# Editing a minibinder against a halobacterial MarR regulator

The target is a MarR family transcriptional regulator from Halobacteria, or possibly one domain of it. The binder is a 94-residue minibinder. Nothing here is measured experimentally: all structures and binding effects are computational predictions.

Target sequence: MYDTTDPRPPLPEWILECYTFLCEQEVDEDASSFSREQALDSLLEAQTLELEPEDVNHALTRLLERGYLYEVDDKLRVTTPSE

Starting binder: HPPLSPEEEAEVKRDLLPLLEYIKDDNGMMFRNLVRDYLRGEITEEQVKKLMVDDMVREARLYDAERYSEEIARRYSRRQFRRFFEELKRELRQ

Backbone model:
Amino acid sequence: MYDTTDPRPPLPEWILECYTFLCEQEVDEDASSFSREQALDSLLEAQTLELEPEDVNHALTRLLERGYLYEVDDKLRVTTPSE
Amino acid sequence: HPPLSPEEEAEVKRDLLPLLEYIKDDNGMMFRNLVRDYLRGEITEEQVKKLMVDDMVREARLYDAERYSEEIARRYSRRQFRRFFEELKRELRQ
């Protein structure tokens, strides 16, 4: 349901696709965390996304700003739905 | 401080769910993940504090940077964190 009182625009779909890819990669590799460089490499290797390094860095920054990712001990973790 | 079993984790998270839903929508999912990581012993209270407070400050400044200087936002956010984490610790003692 769209919340008309939230002043922030939604994240662009292509950035959310980066988030979805990282979620799926975490499950497939059974890894709890990864470095920013590992995330960058993984997203650049994802042929379905067709991103440049600048795009990936932007997406990671936006995902971190919005809480879709968080950093612990210089490693990233993907925020996943609990339950 | 000791890791909880999956069942104990689920019970604590269920009891804290109303408090977590009070926290801003966009970041409530991250806060649940931070509580999970803490209950599992994977991160410390100080790490949770840093991540939650930094996020609360970022959120406050996004909505009203003139009302919420970084200093004011950080002071308020540290107070909110302390209130939240004392409730979490109370639940862990049940």
């Amino acid at each position: 349901m769209y919340d008309t009182t939230d002043p922030r625009p939604p994240l662009p779909e292509w950035i959310l696709e980066c988030y979805t890819f990282l979620c799926e990669q975490e499950v497939d590799e059974d890894a709890s965390s990864f470095s920013r460089e590992q995330a960058l490499d993984s997203l650049l290797e994802a042929q379905t996304l067709e991103l440049e390094p600048e795009d990936v860095n932007h997406a990671l920054t936006r995902l971190l700003e919005r809480g879709y990712l968080y950093e612990v001990d210089d490693k990233l973790r993907v925020t996943t739905p609990s339950e | 401080h000791p890791p909880l079993s999956p069942e104990e984790e689920a019970e604590v998270k269920r009891d804290l769910l109303p408090l977590l839903e009070y926290i801003k929508d966009d970041n409530g999912m991250m806060f649940r993940n931070l509580v999970r990581d803490y209950l599992r012993g994977e991160i410390t209270e100080e790490q949770v504090k840093k991540l939650m407070v930094d996020d609360m400050v970022r959120e406050a400044r996004l909505y009203d940077a003139e009302r919420y200087s970084e200093e004011i936002a950080r002071r308020y956010s540290r107070r909110q964190f302390r209130r939240f984490f004392e409730e979490l610790k109370r639940e862990l003692r049940q």

The target's site combines strand residues Y70, V72 and R77, a helix end around E65 and the adjoining G67, and loops containing D6 to R8 and T79 to P81. The binder's first helix lies across target Y70 and the T79 loop, while its second reaches target D73, E65 and R8. Each mutant is built on, and compared with, the best design so far, called the reference.

## 1. N33D

In the first helix, binder N33 rests against target Y70 and T79 and hydrogen-bonds to the backbone of T80. If N33D is introduced, binding is predicted to weaken, so the reference stays. The mutant has no reliable pose. Aspartate is similar in size to asparagine but adds a charge and lacks the amide donor, which the target's backbone may need.

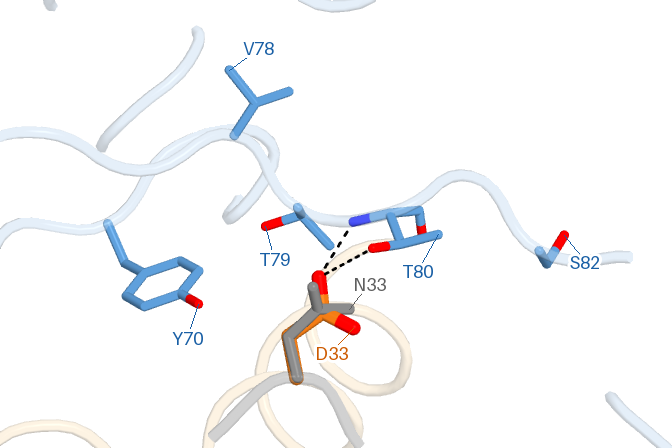
N33D near target Y70, T79 and T80, with the old side chain in gray, the new one in orange and target residues in blue. In every panel, a dashed line is a polar contact in that particular model; some don't hold up in repeat predictions, and the text doesn't count them.

## 2. M29F

Binder M29, a helical turn earlier, lies along target T79, T80 and P81. Against the reference, M29F is predicted to leave binding about the same, and it is not kept. The mutant cannot be placed with confidence, so what the ring touches is unknown.

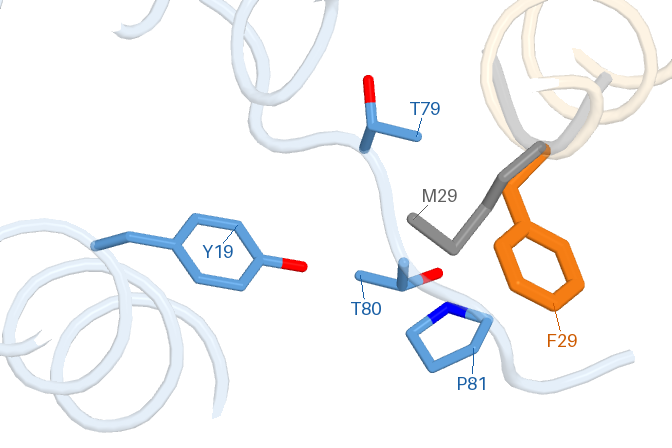
M29F near target Y19, T79, T80 and P81.

## 3. N33S

This edit shortens binder N33, which meets target Y70, T79 and the T80 backbone. The mutant is predicted to underperform the reference and is dropped. Its pose is uncertain, but serine may be too small to fill asparagine's place, even though it can donate a hydrogen bond.

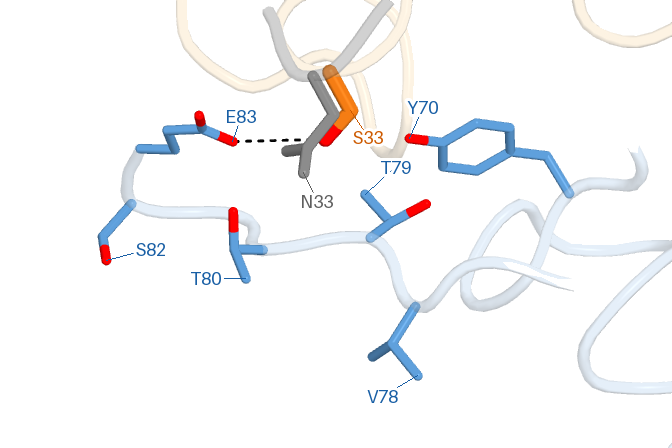
N33S near target Y70, V78, T79 and T80.

## 4. I43W

Binder I43, in the loop between the interface helices, sits against target V72. The I43W mutant's predicted affinity falls below that of the reference, so isoleucine stays. No dependable pose emerges; the bulky indole may fit poorly where a compact aliphatic side chain meets the valine.

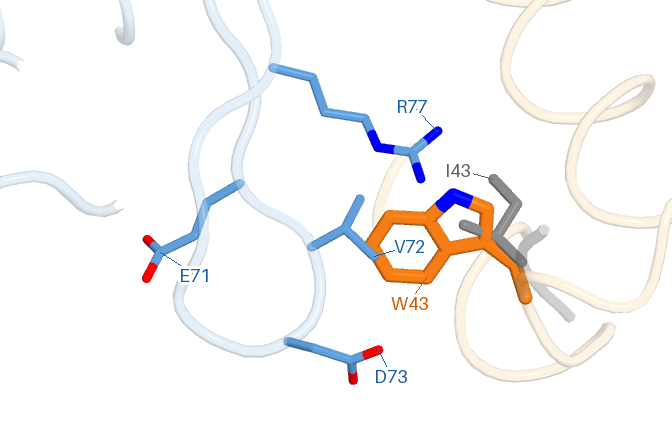
I43W, laid onto the earlier design's pose, near target E71, V72, D73 and R77.

## 5. N27D/N33Q/L51W

Binder N27, in the first helix, grazes target R66, and binder L51, in the second, brushes target Y70 to V72. Binder N33 bonds to the target's T80 backbone. With these edits, binding is expected to weaken, and none is kept. The pose is unresolved, and the effects of added charge, a longer amide and a large ring cannot be separated.

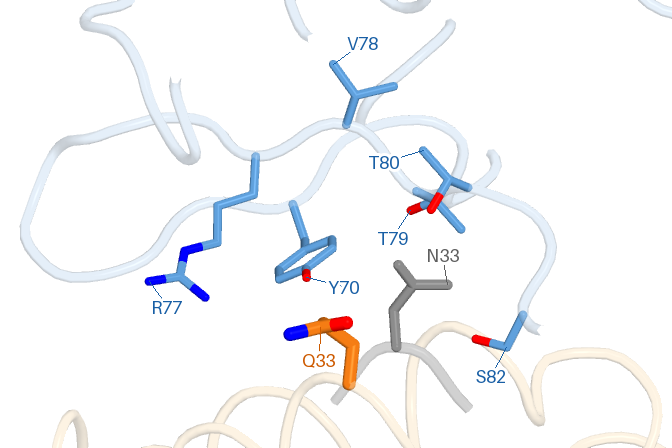
N33Q, laid onto the earlier design's pose, near target Y70, R77, T79 and T80.

## 6. D26M/M29R/R36E

In the first helix, binder D26 forms a salt bridge with target R8 but sits near the like-charged D6. Binder M29 lines the target's T79 loop, and binder R36 hydrogen-bonds to target Y70. Against the reference, these edits are predicted to give a better binder, which becomes the new reference.

The pose shifts. Binder M26 rests on target D6 and R8, binder R29 bonds to the target's T80 backbone and touches S82, and binder E36 has no lasting contact. Binder Y22 reaches target P7, while binder Y63 loses its packing on target P7 and R8. Target R77 gains packing from binder D37, but also a like-charged neighbor in binder R40. Relieved repulsion at target D6 and the new backbone bond may help, though no single edit can be credited.

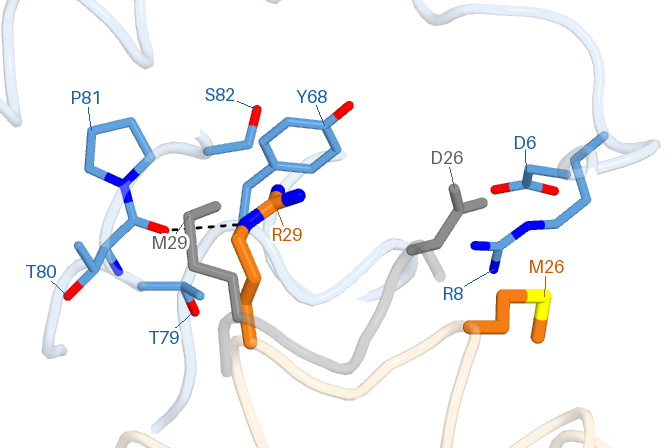
M29R and D26M near target D6, R8, T79, T80, P81 and S82.

## 7. M30F

Binder M30, in the first helix, covers target G67 and Y70. M30F is predicted to underperform the reference and is not kept. Phenylalanine touches the same residues, so the contacts do not explain the loss.

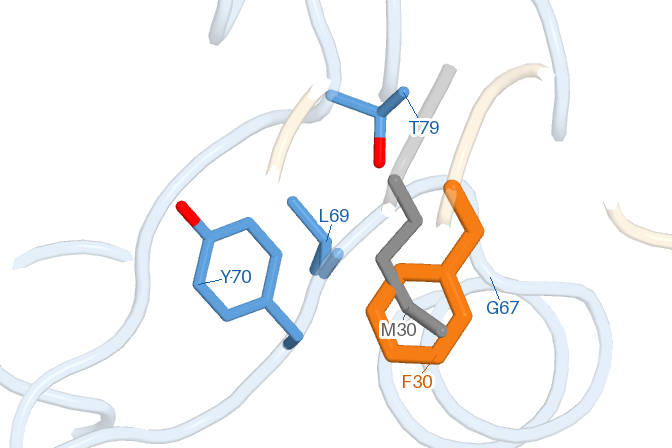
M30F near target G67, L69, Y70 and T79.

## 8. D55F

Binder D55, in the second helix, makes no persistent contact with the target. The D55F mutant's predicted affinity rises above that of the reference, and the edit is carried forward. Binder F55 lies against target R66 and G67, while binder M26 loses its contact with target R8. Glycine leaves the backbone exposed, and the ring probably helps by burying a surface that aspartate leaves unused.

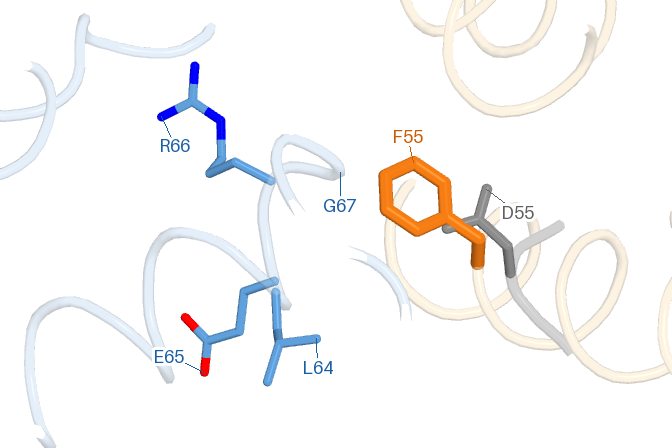
D55F near target L64, E65, R66 and G67.

## 9. M30F

Binder M30 still touches target G67 and Y70 in the current reference. If M30F is introduced here, binding is predicted to improve greatly, and this mutant becomes the reference.

The ring keeps the same partners. Elsewhere, binder Y22 gains packing and a hydrogen bond with target D6, and binder R29 gains a hydrogen bond to target T80 while leaving P81. Only D55F distinguishes this mutant from mutant 7, so the value of M30F depends on binder position 55. Both rings touch target G67 and may together seat the binder more snugly. An edit rejected in one setting can be worth retesting in another.

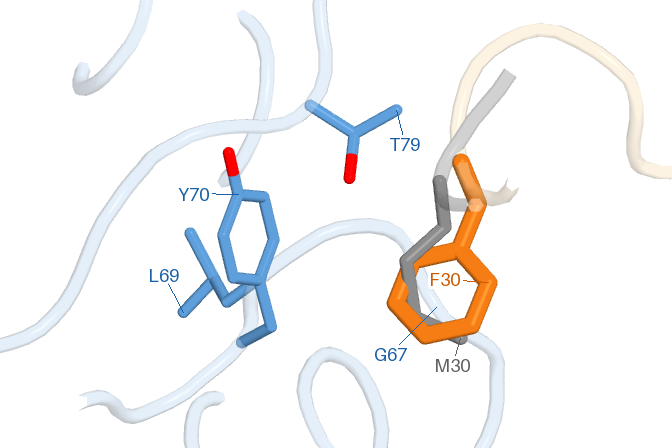
M30F beside target G67, L69, Y70 and T79.

## 10. K50R

Binder K50, in the second helix, has no stable partner on the target. Against the reference, K50R is predicted to leave binding essentially unchanged, so lysine stays. Arginine only grazes target E71, which suggests that this position is peripheral.

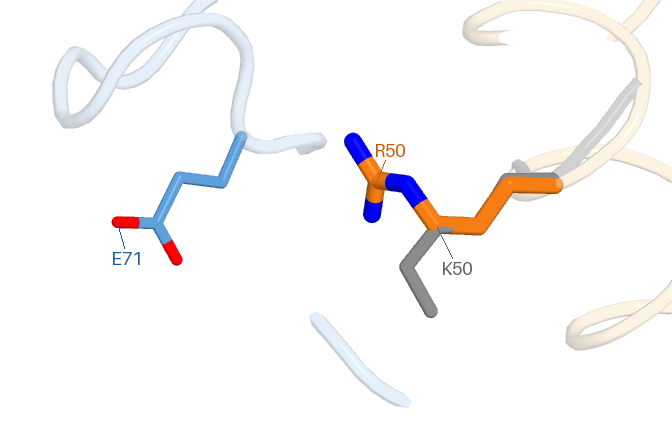
K50R near target E71.

## 11. F55K

Binder F55 covers target R66 and G67. The F55K mutant is predicted to underperform the reference by a wide margin and is discarded. It has no reliable pose. Lysine removes the flat hydrophobic face and may also repel target R66.

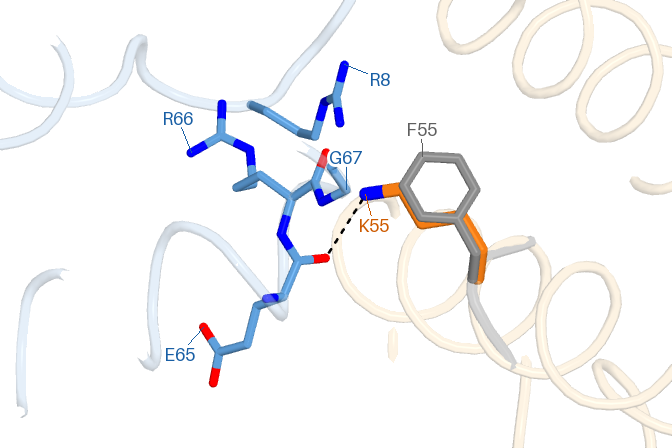
F55K near target R8, E65, R66 and G67.

## 12. M26D/F30N/Y63W

Binder M26 now lacks a lasting contact, binder F30 covers target G67 and Y70, and binder Y63, in the second helix, lies along target D6 to R8. Predicted affinity sinks far below that of the reference, which is retained. The mutant cannot be placed confidently. Trading the F30 ring for a small polar amide is a plausible cause, but the other edits may contribute.

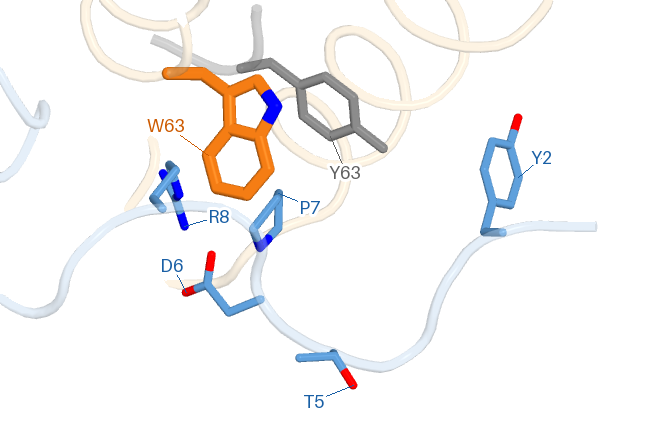
Y63W near target Y2, T5, D6, P7 and R8.

## 13. Y22E

Binder Y22, in the first helix, touches target Y2 and D6 and hydrogen-bonds to the latter. If Y22E is introduced, binding is predicted to weaken sharply, so tyrosine stays. Glutamate finds no steady partner. Binder E59 also loses its packing and salt bridge with target R66, and binder L62 leaves target P9. The acid probably repels target D6, whereas tyrosine offers it a ring and a hydroxyl donor.

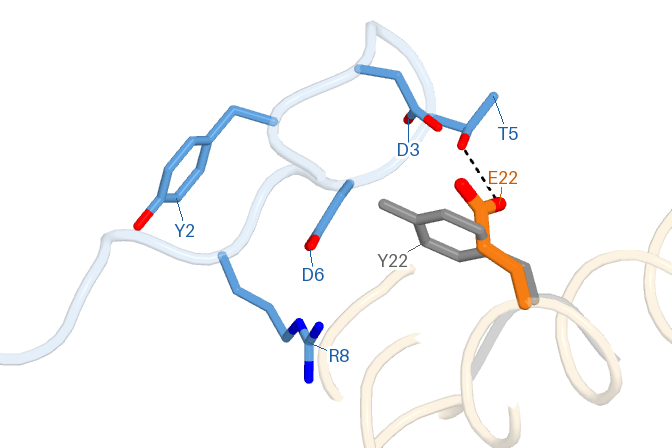
Y22E near target Y2, D3, T5, D6 and R8.

## 14. N33S

Binder N33 rests on target Y70 and T79 and now hydrogen-bonds to the side chain of T80 as well as its backbone. Against this reference, N33S is predicted to give a far poorer binder and is rejected.

Serine keeps the packing and the backbone bond but loses the side-chain bond. Binder Y22 lets go of target D6, and binder R29 trades its bond to target T80 for contact with P81. With aspartate also disfavored, the position appears to need both asparagine's reach and its neutral amide.

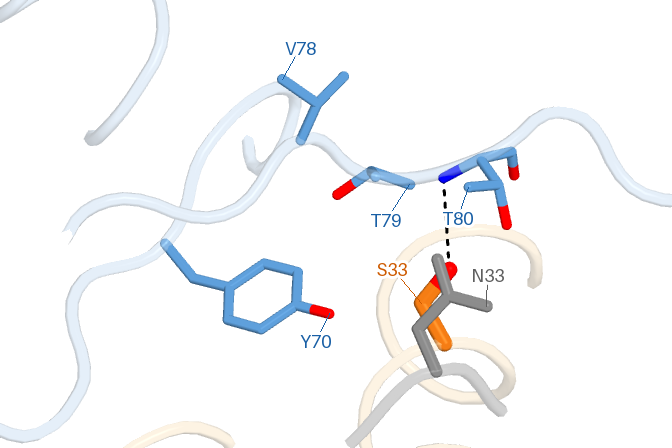
N33S beside target Y70, V78, T79 and T80.

## 15. L34R

Binder L34, in the first helix, leans on target Y70. L34R is predicted to perform much worse than the reference and is dropped. No trustworthy pose is found. Arginine probably brings a poorly accommodated charge into the hydrophobic packing around that tyrosine.

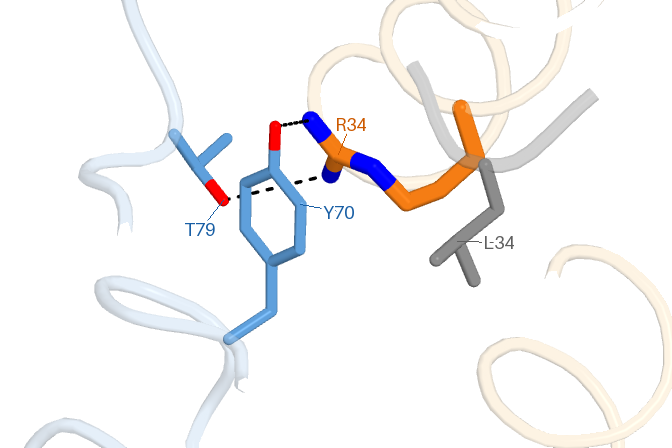
L34R near target Y70 and T79.

## 16. L19F/N27Q/Y63L

In the first helix, binder L19 brushes target Y2, and binder N27 skims target R8 and R66. Binder Y63 lies along target D6 to R8. This mutant's computed affinity falls far below that of the reference, and no edit is kept.

In a shifted pose, binder F19 meets target P7 and R8, binder Q27 has no steady contact, and binder L63 makes only a backbone hydrogen bond with target R8. Binder M26 gains target Y68 and T79, but binder Y22 exchanges target D6 for P10, and binder R29 loses its bond to target T80. The new packing apparently fails to repay these losses, though the responsible edit is unknown.

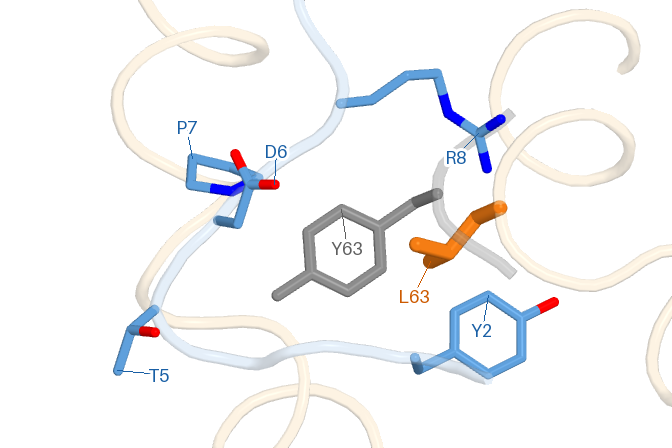
Y63L near target Y2, T5, D6, P7 and R8.

## 17. I43L

Binder I43 meets target V72 from the connecting loop. If I43L is introduced, binding is expected to weaken, so the reference stands. Leucine still touches V72, but packing is lost between binder N33 and target T79, and between binder D37 and target R77. Taken with the tryptophan result, this suggests that isoleucine's shape matters beyond its hydrophobicity.

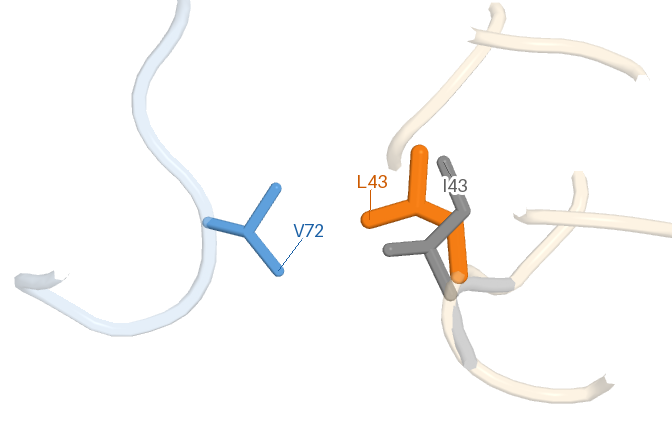
I43L near target V72.

## 18. R29M/N33S/Y63W

Binder R29 and N33 both hydrogen-bond to target T80, while binder Y63 lines target D6 to R8. Against the reference, these edits are predicted to give a far poorer binder and are not adopted.

Binder M29 spreads over target Y68 and T79 to P81, binder S33 keeps only target T79 and the T80 backbone, and binder W63 touches target T5 to P7. Binder Y22 loses target D6, and binder D37 stops packing against target Y70. N33S alone causes a large predicted loss, so the cost of the other edits is unclear.

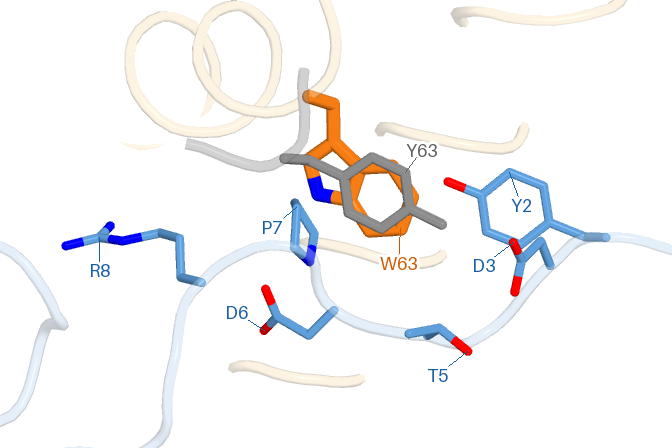
Y63W near target T5, D6, P7 and R8.

## The resulting design

The best design is mutant 9, which carries D26M/M29R/M30F/R36E/D55F. It is predicted to bind far better than the start, with a confidently modelled interface.

Final binder: HPPLSPEEEAEVKRDLLPLLEYIKDMNGRFFRNLVEDYLRGEITEEQVKKLMVDFMVREARLYDAERYSEEIARRYSRRQFRRFFEELKRELRQ

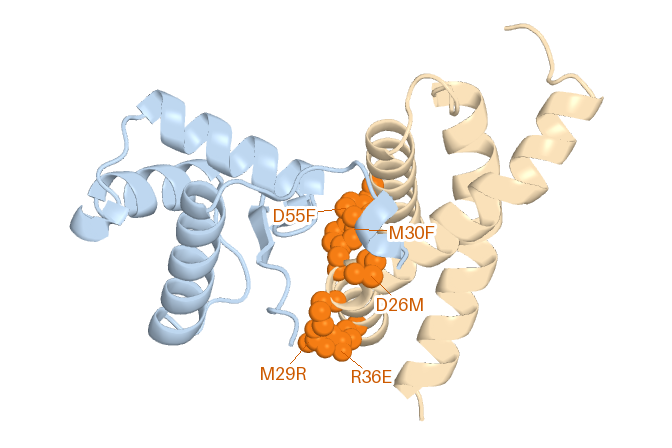
The whole final complex, with the target in pale blue, the binder in pale orange and side chains that differ from the start as orange spheres.

## What this target wants

The predictions favor hydrophobic cover over target R66, G67 and Y70, supplied by binder F30, L34 and F55. Phenylalanine at binder position 30 helps with F55 present and hurts with D55. Beside this patch, isoleucine at binder position 43 suits target V72 better than leucine or tryptophan.

At the target's loops, they favor well-placed hydrogen bonds: binder N33 to target T80, and binder Y22 to target D6. Binder R29 at target T80 and binder Y63 along target D6 to R8 also look useful, although no single edit isolates either. Binder D37 and E42 pair with target R77, and binder E59 with target R8 and R66, but these acids remain untested.

The predictions argue against positive charge at binder positions 34 and 55, an acid at 22 or 33, and a shorter side chain at 33. Even conservative swaps deserve caution at these contacts, since they can keep a local partner while disturbing others across the interface.